# A nanobody against a molybdopterin synthase sulfur carrier subunit

The target, a molybdopterin synthase sulfur carrier subunit from Planctomycetota: MGRVADEGIMLQVKLFAQARQLAGSTQIELPWSDGQNVSRLKTELGQRCPALVPLIPSLLVAINNVYAANEAEIRCSDEVACFPPVSGG

The starting nanobody: EVQLQASGGGLVQAGGSLRLSCAASGSGISPDLWAWYRQSPGKERELVAKSVGGTTTYADSVKGRFTISNDAAKNTVDLQMNSLKPEDTAVYYCNAEVIIRYGGRVDIYDVWGQGTQVTVSS

The predicted pose of the binder on its target:
């Protein structure tokens, strides 16, 4: 959280490696609401940045430096990072 | 603890070549992504070249003239810049991402080098 959000609470989503390349940015801001999870985050990423859509099925998500499953809850204060699997696979 | 040190900038005439090199200190790291960015006065910093998993990507303005290459053994990335034009004049920055994955955890480092000036005279 680093700035005032015009439409409520904003979640900063950091993008690394191929995700950063496809998005053309190191991070994306997404609206946060109670009940946010990794699955919904991935859907919203694809809507905000269509270039990421081909990567989303394999996209890995870490919450506070811990890998997170699609059902994992995302709280408004969490640090969220997205990146692809290890290259060469 | 990880630092990037870039070198190779300078003044060159249009049509000339320069080779930028960037080395990561603290041997034993292996970045998942290497990139070169540049910034001209009054403009936003732009991606010049990127290497991710052996796949290279270039800005349209430099395709066919610039080549990014990395050497995992030396922990370096180079940018060979040929057929230089005055519009290539900028401060060039190297960037690396290191993603350390172990168990159920991940540590992510985004590291930037100091800029190096490239000036192309007509």
């Amino acid at each position: 959280m680093g700035r005032v959000a015009d439409e409520g609470i904003m979640l900063q989503v950091k993008l690394f490696a191929q995700a950063r390349q496809l998005a053309g940015s190191t991070q994306i801001e997404l609206p946060w609401s109670d009940g946010q999870n990794v699955s919904r985050l991935k859907t919203e990423l694809g809507q905000r940045c269509p270039a990421l859509v081909p990567l989303i099925p394999s996209l890995l998500v870490a919450i506070n430096n811990v890998y997170a499953a699609n059902e994992a809850e995302i709280r408004c204060s969490d640090e969220v990072a997205c990146f692809p699997p290890v290259s060469g696979g | 603890e990880v630092q990037l040190q870039a070198s190779g900038g300078g003044l060159v005439q249009a049509g000339g070549s320069l080779r930028l090199s960037c080395a990561a200190s603290g041997s034993g790291i292996s970045p998942d992504l290497w990139a070169w960015y540049r910034q001209s006065p009054g403009k936003e910093r732009e991606l010049v070249a990127k290497s991710v998993g052996g796949t290279t990507t270039y800005a349209d303005s430099v395709k066919g003239r610039f080549t990014i290459s990395n050497d995992a053994a030396k922990n370096t990335v180079d940018l060979q810049m040929n057929s230089l034009k005055p519009e290539d004049t900028a401060v060039y920055y190297c960037n690396a991402e290191v993603i350390i994955r172990y168990g159920g955890r991940v540590d992510i480092y985004d590291v930037w080098g100091q800029g190096t000036q490239v000036t192309v005279s007509s």

The site on the target ran from Phe16 and Ala17 into a helix bearing Gln18, Arg20 and Gln21, and across to a loop bearing Asn65, Val66 and Tyr67, with Phe83 and Val86 nearby. Residues are numbered sequentially along each chain, without an antibody numbering scheme.

All structures and outcomes here came from computational prediction, with no experiment to confirm them. Each candidate was built on, and compared with, the best design up to that point, called the parent sequence.

## CDR1 and the CDR3 loop

The first candidate combined Leu33Ile in CDR1 with Arg101Glu in CDR3. Leu33 had rested against the target's Ala17 and Arg20, while Arg101 had hydrogen-bonded to the backbone of target Pro84 and touched Val86. For this variant, we'd expect much stronger binding, and it became the parent sequence. Ile33 only grazed Ala17, but Glu101 lay against target Tyr67 and hydrogen-bonded to it. Binder Asp110 reached target Phe16, while binder Tyr37 let go of Arg20 and Val106 left Phe83. A carboxylate is a good partner for a tyrosine hydroxyl, though the gain belonged to both edits together.

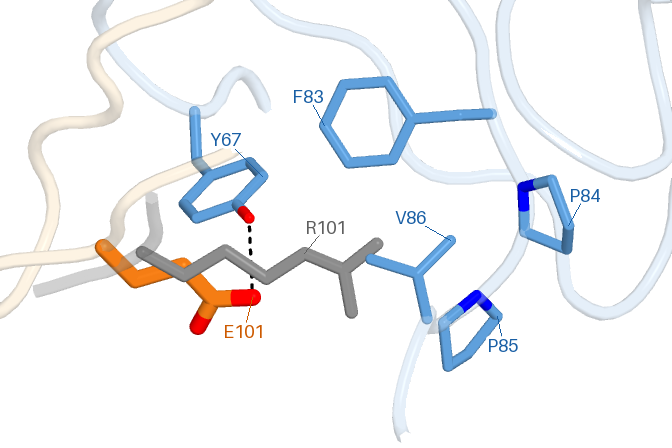
Arg101Glu near target Tyr67, Pro84 and Val86, with the old side chain in gray, the new one in orange and target residues in blue. In every panel, a dashed line is a polar contact in that particular model; the text counts only contacts that most of the models share.

Val106Ile changed a CDR3 residue that had made backbone hydrogen bonds with target Asn65 and nestled against Asn65 and Tyr67. If this edit were made, binding would probably be badly compromised, so it was dropped. Ile106 added contacts with target Ala62 and Phe83, but binder Gly104 lost its backbone bond to Tyr67. In this setting, the extra bulk may have nudged the loop out of alignment.

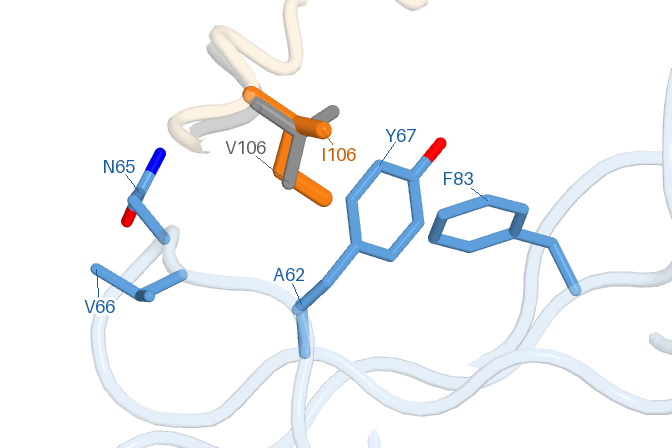
Val106Ile among target Ala62, Asn65, Tyr67 and Phe83.

Let's talk about Val98Ile with Ile99Leu. Val98 had no lasting contact with the target, and Ile99 had leaned on target Phe83 and Val86. The pair was predicted to help binding, and both edits entered the parent sequence. Ile98 still stayed clear of the target and Leu99 kept the same partners, while binder Val106 traded its packing on Asn65 for Phe83. A subtle reshaping of CDR3 may have suited this hydrophobic patch.

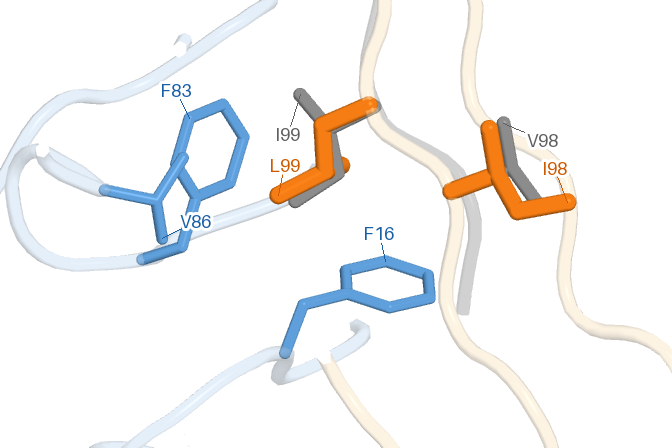
Ile99Leu and Val98Ile beside target Phe16, Phe83 and Val86.

## The target's helix and its Asn65–Tyr67 loop

Next came Thr57His with Val106Phe. Thr57, in CDR2, had touched and hydrogen-bonded to target Gln21, and Val106 had sat against target Tyr67 and Phe83. The model suggested these edits may render the binder far less potent, and neither was kept. It found no reliable placement for the nanobody, leaving no contacts to interpret. Either new ring could have been too bulky.

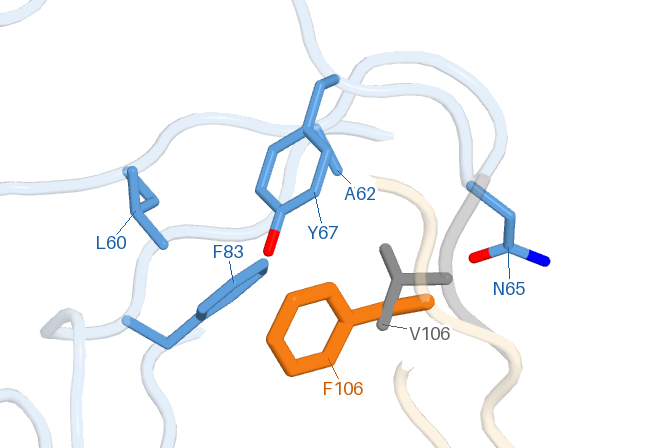
Val106Phe near target Asn65, Tyr67 and Phe83.

Ile33Arg and Arg105Ile replaced residues that had touched target Ala17 and Val66, respectively. When both went into the binder, predicted affinity fell steeply, and the parent sequence stayed. The arrangement of the complex became uncertain. One possibility was that Arg33 brought positive charge too near the target's Arg20.

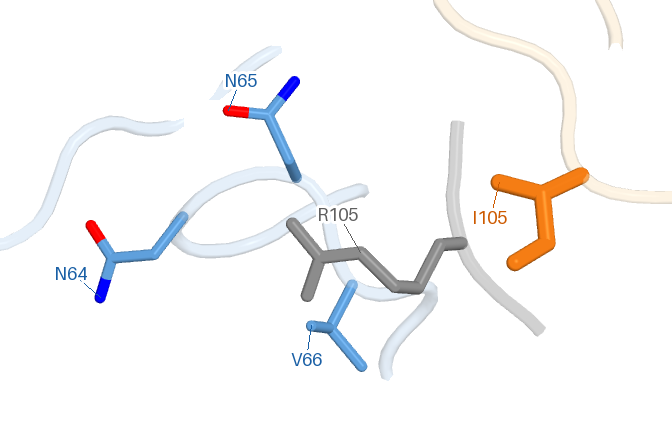
Arg105Ile laid onto the parent sequence's pose, beside target Asn64, Asn65 and Val66.

Another candidate paired Gly104Val with Val106Ile. Gly104 and Val106 had bonded backbone to backbone with target Tyr67 and Asn65, respectively. This variant was predicted to bind about as well as the parent sequence, which was retained. Those bonds survived, and Ile106 covered Tyr67 and Phe83 as valine had. Isoleucine's earlier cost thus seemed to depend on context, with either Val104 or the changes at 98 and 99 perhaps accommodating it.

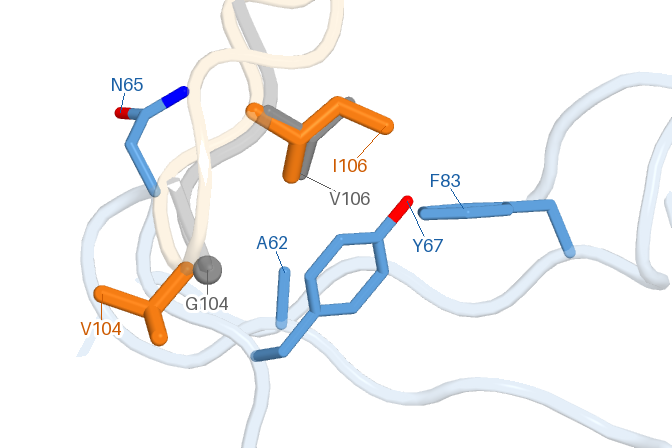
Val106Ile and Gly104Val along target Asn65, Tyr67 and Phe83.

Asn95Val and Ile108Leu both lay in CDR3, where Asn95 had brushed target Arg20 and Ile108 had rested on target Phe16. For this variant, we'd expect far weaker binding, and it was set aside. No dependable binding geometry emerged. Losing a polar group near the arginine could have mattered, as could different branching against the phenylalanine.

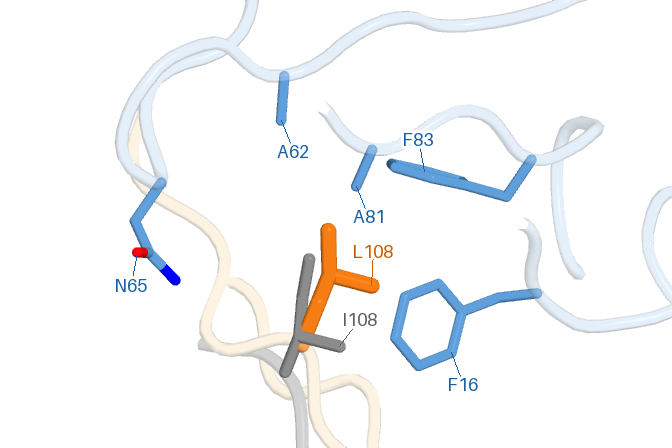
Ile108Leu near target Phe16, Ala81 and Phe83.

Thr57Asn with Glu101Leu altered the binder's hydrogen-bonding partners for target Gln21 and Tyr67. If these edits were made, binding would probably suffer severely, so neither went forward. The model could not settle on how the proteins met. Leucine's side chain cannot hydrogen-bond to tyrosine, a plausible cost, but Asn57 may have contributed too.

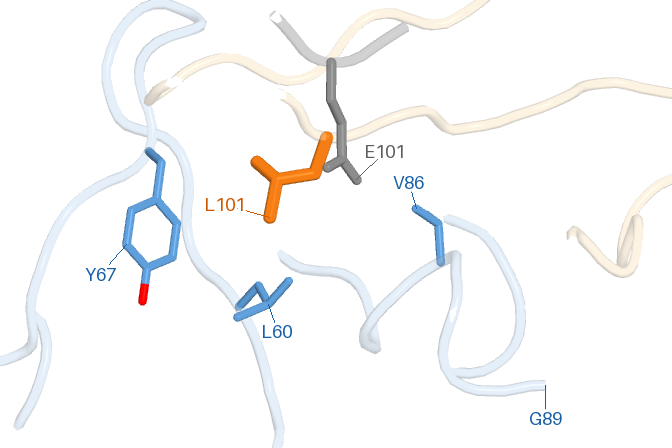
Glu101Leu near target Leu60, Tyr67 and Val86.

Then there was Glu97Asn with Gly104Arg. Glu97 had formed a salt bridge with target Arg20, hydrogen-bonded to the Ala17 backbone and touched Phe16, while Gly104 had paired with the backbone of target Tyr67. The combination was predicted to hurt binding greatly and was discarded. With no trustworthy model of the complex, the cause stayed open, although asparagine lacks the charge that a salt bridge requires.

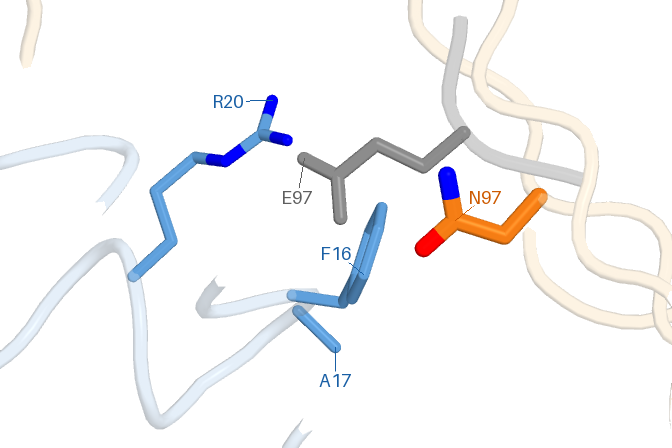
Glu97Asn facing target Phe16, Ala17 and Arg20.

Ile98Val and Glu101Arg restored two starting residues. Ile98 had stayed off the target, and Glu101 had engaged target Tyr67. By prediction, the reversal may render the binder less potent, so Ile98 and Glu101 remained. Arg101 turned toward target Phe83, Pro85 and Val86 and bonded to the Pro84 backbone, while binder Leu99 picked up Phe16 and Val106 regained its packing on Asn65. These contacts may have been worth less than the link to Tyr67, though Val98 could also have been responsible.

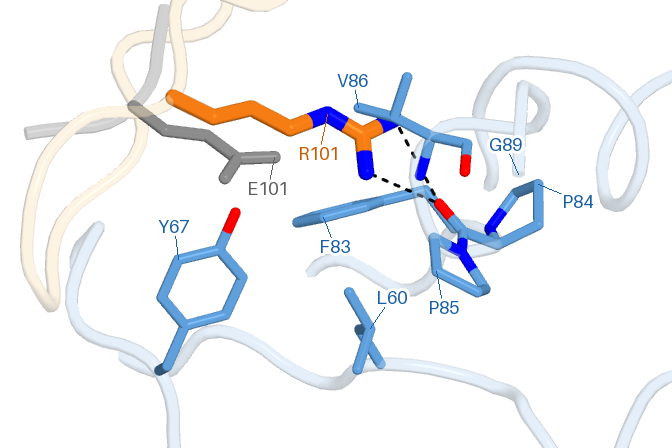
Glu101Arg near target Tyr67, Phe83, Pro84, Pro85 and Val86.

## CDR2 and the surface around Arg20 and Gln21

Lys50Gly changed a CDR2 residue whose positive charge had sat close to the target's Arg20. When this edit went into the binder, predicted affinity rose, and the candidate became the parent sequence. Gly50 itself hardly reached target Gln21, but the backbone of binder Trp34 now hydrogen-bonded to that glutamine, and framework Leu47 settled against target Gln21 and Gly24. Removing the lysine probably relieved repulsion and let the helix draw closer.

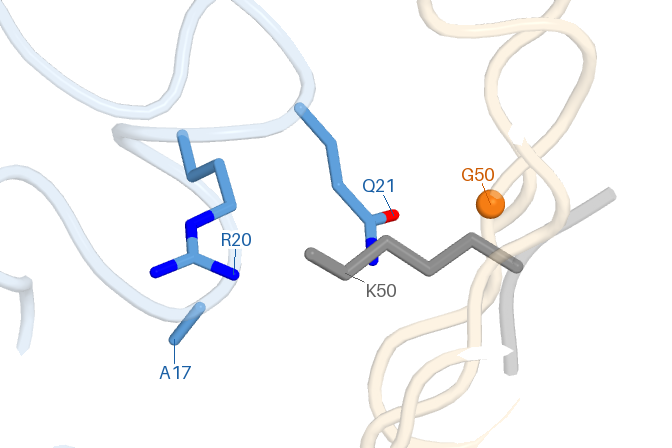
Lys50Gly beside target Ala17, Arg20 and Gln21.

Ser51Asn arrived with Asp110Ser. The backbone of Ser51 had hydrogen-bonded to target Gln21, while Asp110 had touched target Phe16 and formed a salt bridge with Arg20. The variant was modelled as binding worse and was not kept. Asn51 only skimmed Gln21, Ser110 offered Arg20 an uncharged hydrogen bond, and binder Ile108 gained contact with target Phe83. The missing salt bridge was a reasonable suspect, though it was not tested alone.

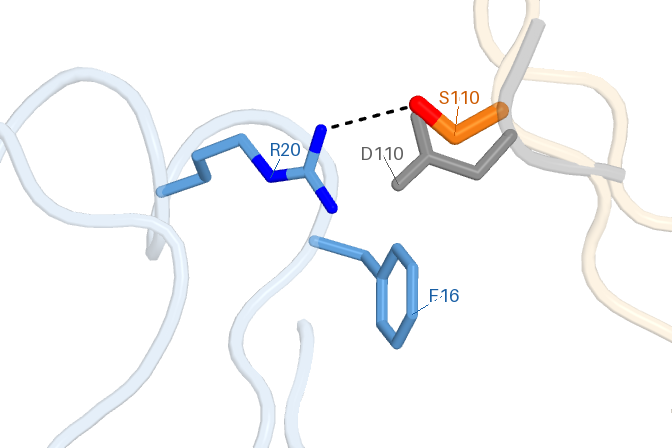
Asp110Ser beside target Phe16 and Arg20.

Gly50Gln and Val106Tyr replaced a glycine at the fringe of target Gln21 and the valine against target Tyr67 and Phe83. For this variant, we'd expect much weaker binding, and the parent sequence stood. Tyr106 kept valine's contacts, binder Leu99 reached target Phe16, and Gln50 touched and hydrogen-bonded to Gln21. However, the contacts from binder Trp34 and Leu47 vanished. Refilling position 50 may have held the helix away again, and the bulky tyrosine may have added strain.

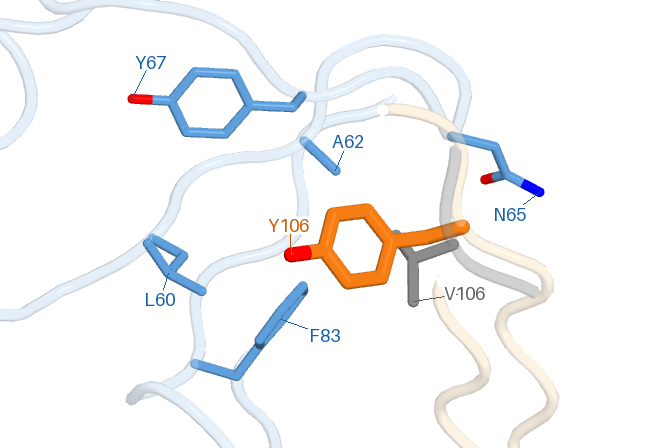
Val106Tyr among target Ala62, Asn65, Tyr67 and Phe83.

Gly104Ile added a branched side chain where the binder had met target Tyr67 through its backbone. If this edit were made, binding would probably be little changed, and glycine was retained. Ile104 kept the backbone bond and also leaned on target Val66. As with valine here, the backbone pairing seemed to matter more than added hydrophobic surface.

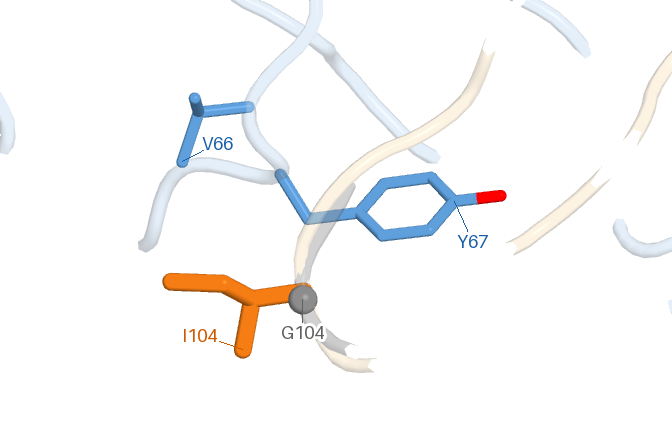
Gly104Ile beside target Val66 and Tyr67.

Consider Ala35Gly with Ser51Thr. Ala35 had lightly touched target Gln21, to which Ser51 had bonded through its backbone. The pair was predicted to make little difference to binding and was not adopted. Gly35 lost touch with the target, while Thr51 preserved the bond, presumably because that bond did not use the side chain.

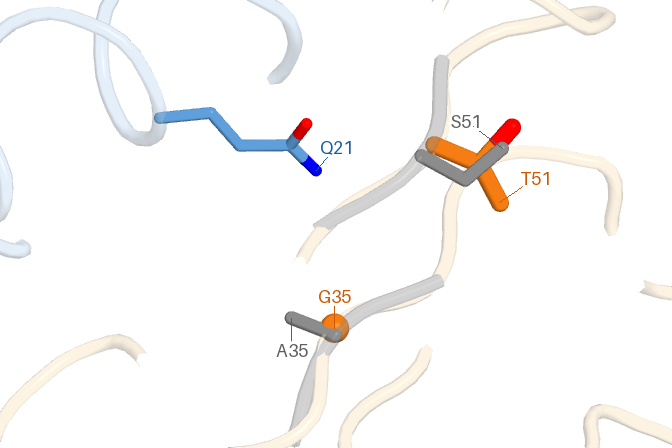
Ser51Thr and Ala35Gly around target Gln21.

Ser51Asp placed a negative charge on that same backbone partner of target Gln21. The prediction was that it may leave the binder about equally potent, so serine stayed. Asp51 only brushed Gln21, and binder Val52 lost contact with target Gln18. The backbone bond therefore looked dispensable, which pointed toward Asp110Ser as the likelier cost in the candidate carrying Ser51Asn.

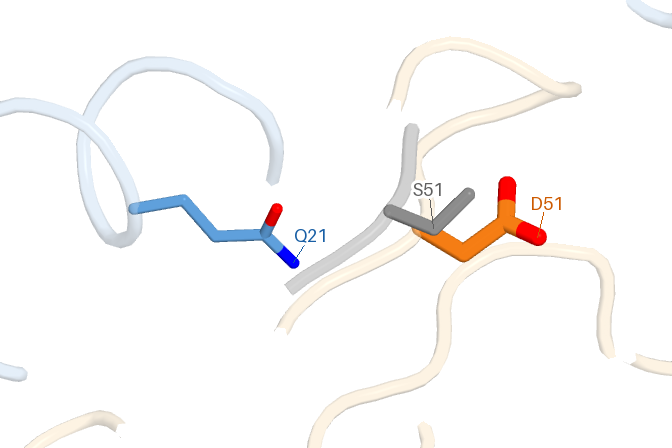
Ser51Asp next to target Gln21.

## What the target wants from a binder

The best design overall carried Leu33Ile, Lys50Gly, Val98Ile, Ile99Leu and Arg101Glu. Its interface was modelled with confidence, and its predicted binding was far better than the starting nanobody's.

Its sequence: EVQLQASGGGLVQAGGSLRLSCAASGSGISPDIWAWYRQSPGKERELVAGSVGGTTTYADSVKGRFTISNDAAKNTVDLQMNSLKPEDTAVYYCNAEILIEYGGRVDIYDVWGQGTQVTVSS

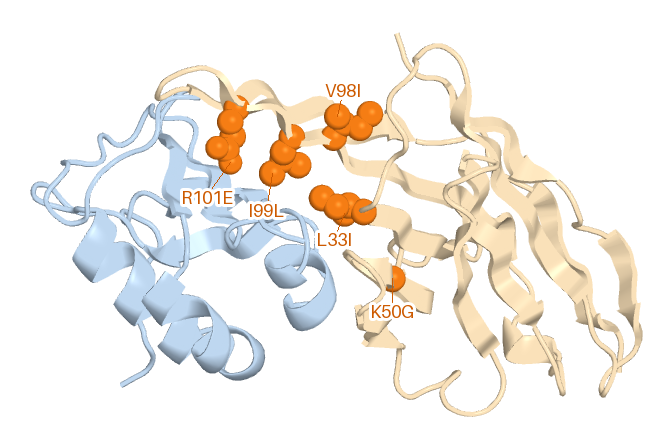
The whole final complex, with the target in pale blue, the binder in pale orange and side chains that differ from the start as orange spheres.

Around the target's helix, the predictions favored opposite charge and open space. Binder Glu97 and Asp110 supplied acids for Arg20, with polar Asn95 alongside. Glycine at 50 appeared to make room for binder Trp34 and Leu47 to reach Gln21, while Ile33, Val52 and Thr57 lined the target's Ala17, Gln18 and Gln21.

Across the rest of the site, they favored a CDR3 whose backbone at 104 and 106 paired with target Tyr67 and Asn65, with Glu101 also bonding to Tyr67. Aliphatic Leu99, Val106 and Ile108 covered the target's Phe83 and Phe16, and valine was the safest choice at 106. Binder positions 51 and 104 tolerated some variation without predicted gain.

The predictions argued against positive charge near target Arg20, long side chains at binder position 50, aromatic rings at 106, and giving up the acids at 97, 101 or 110. Most of those warnings came from paired edits, making them less certain than the benefit computed for removing Lys50.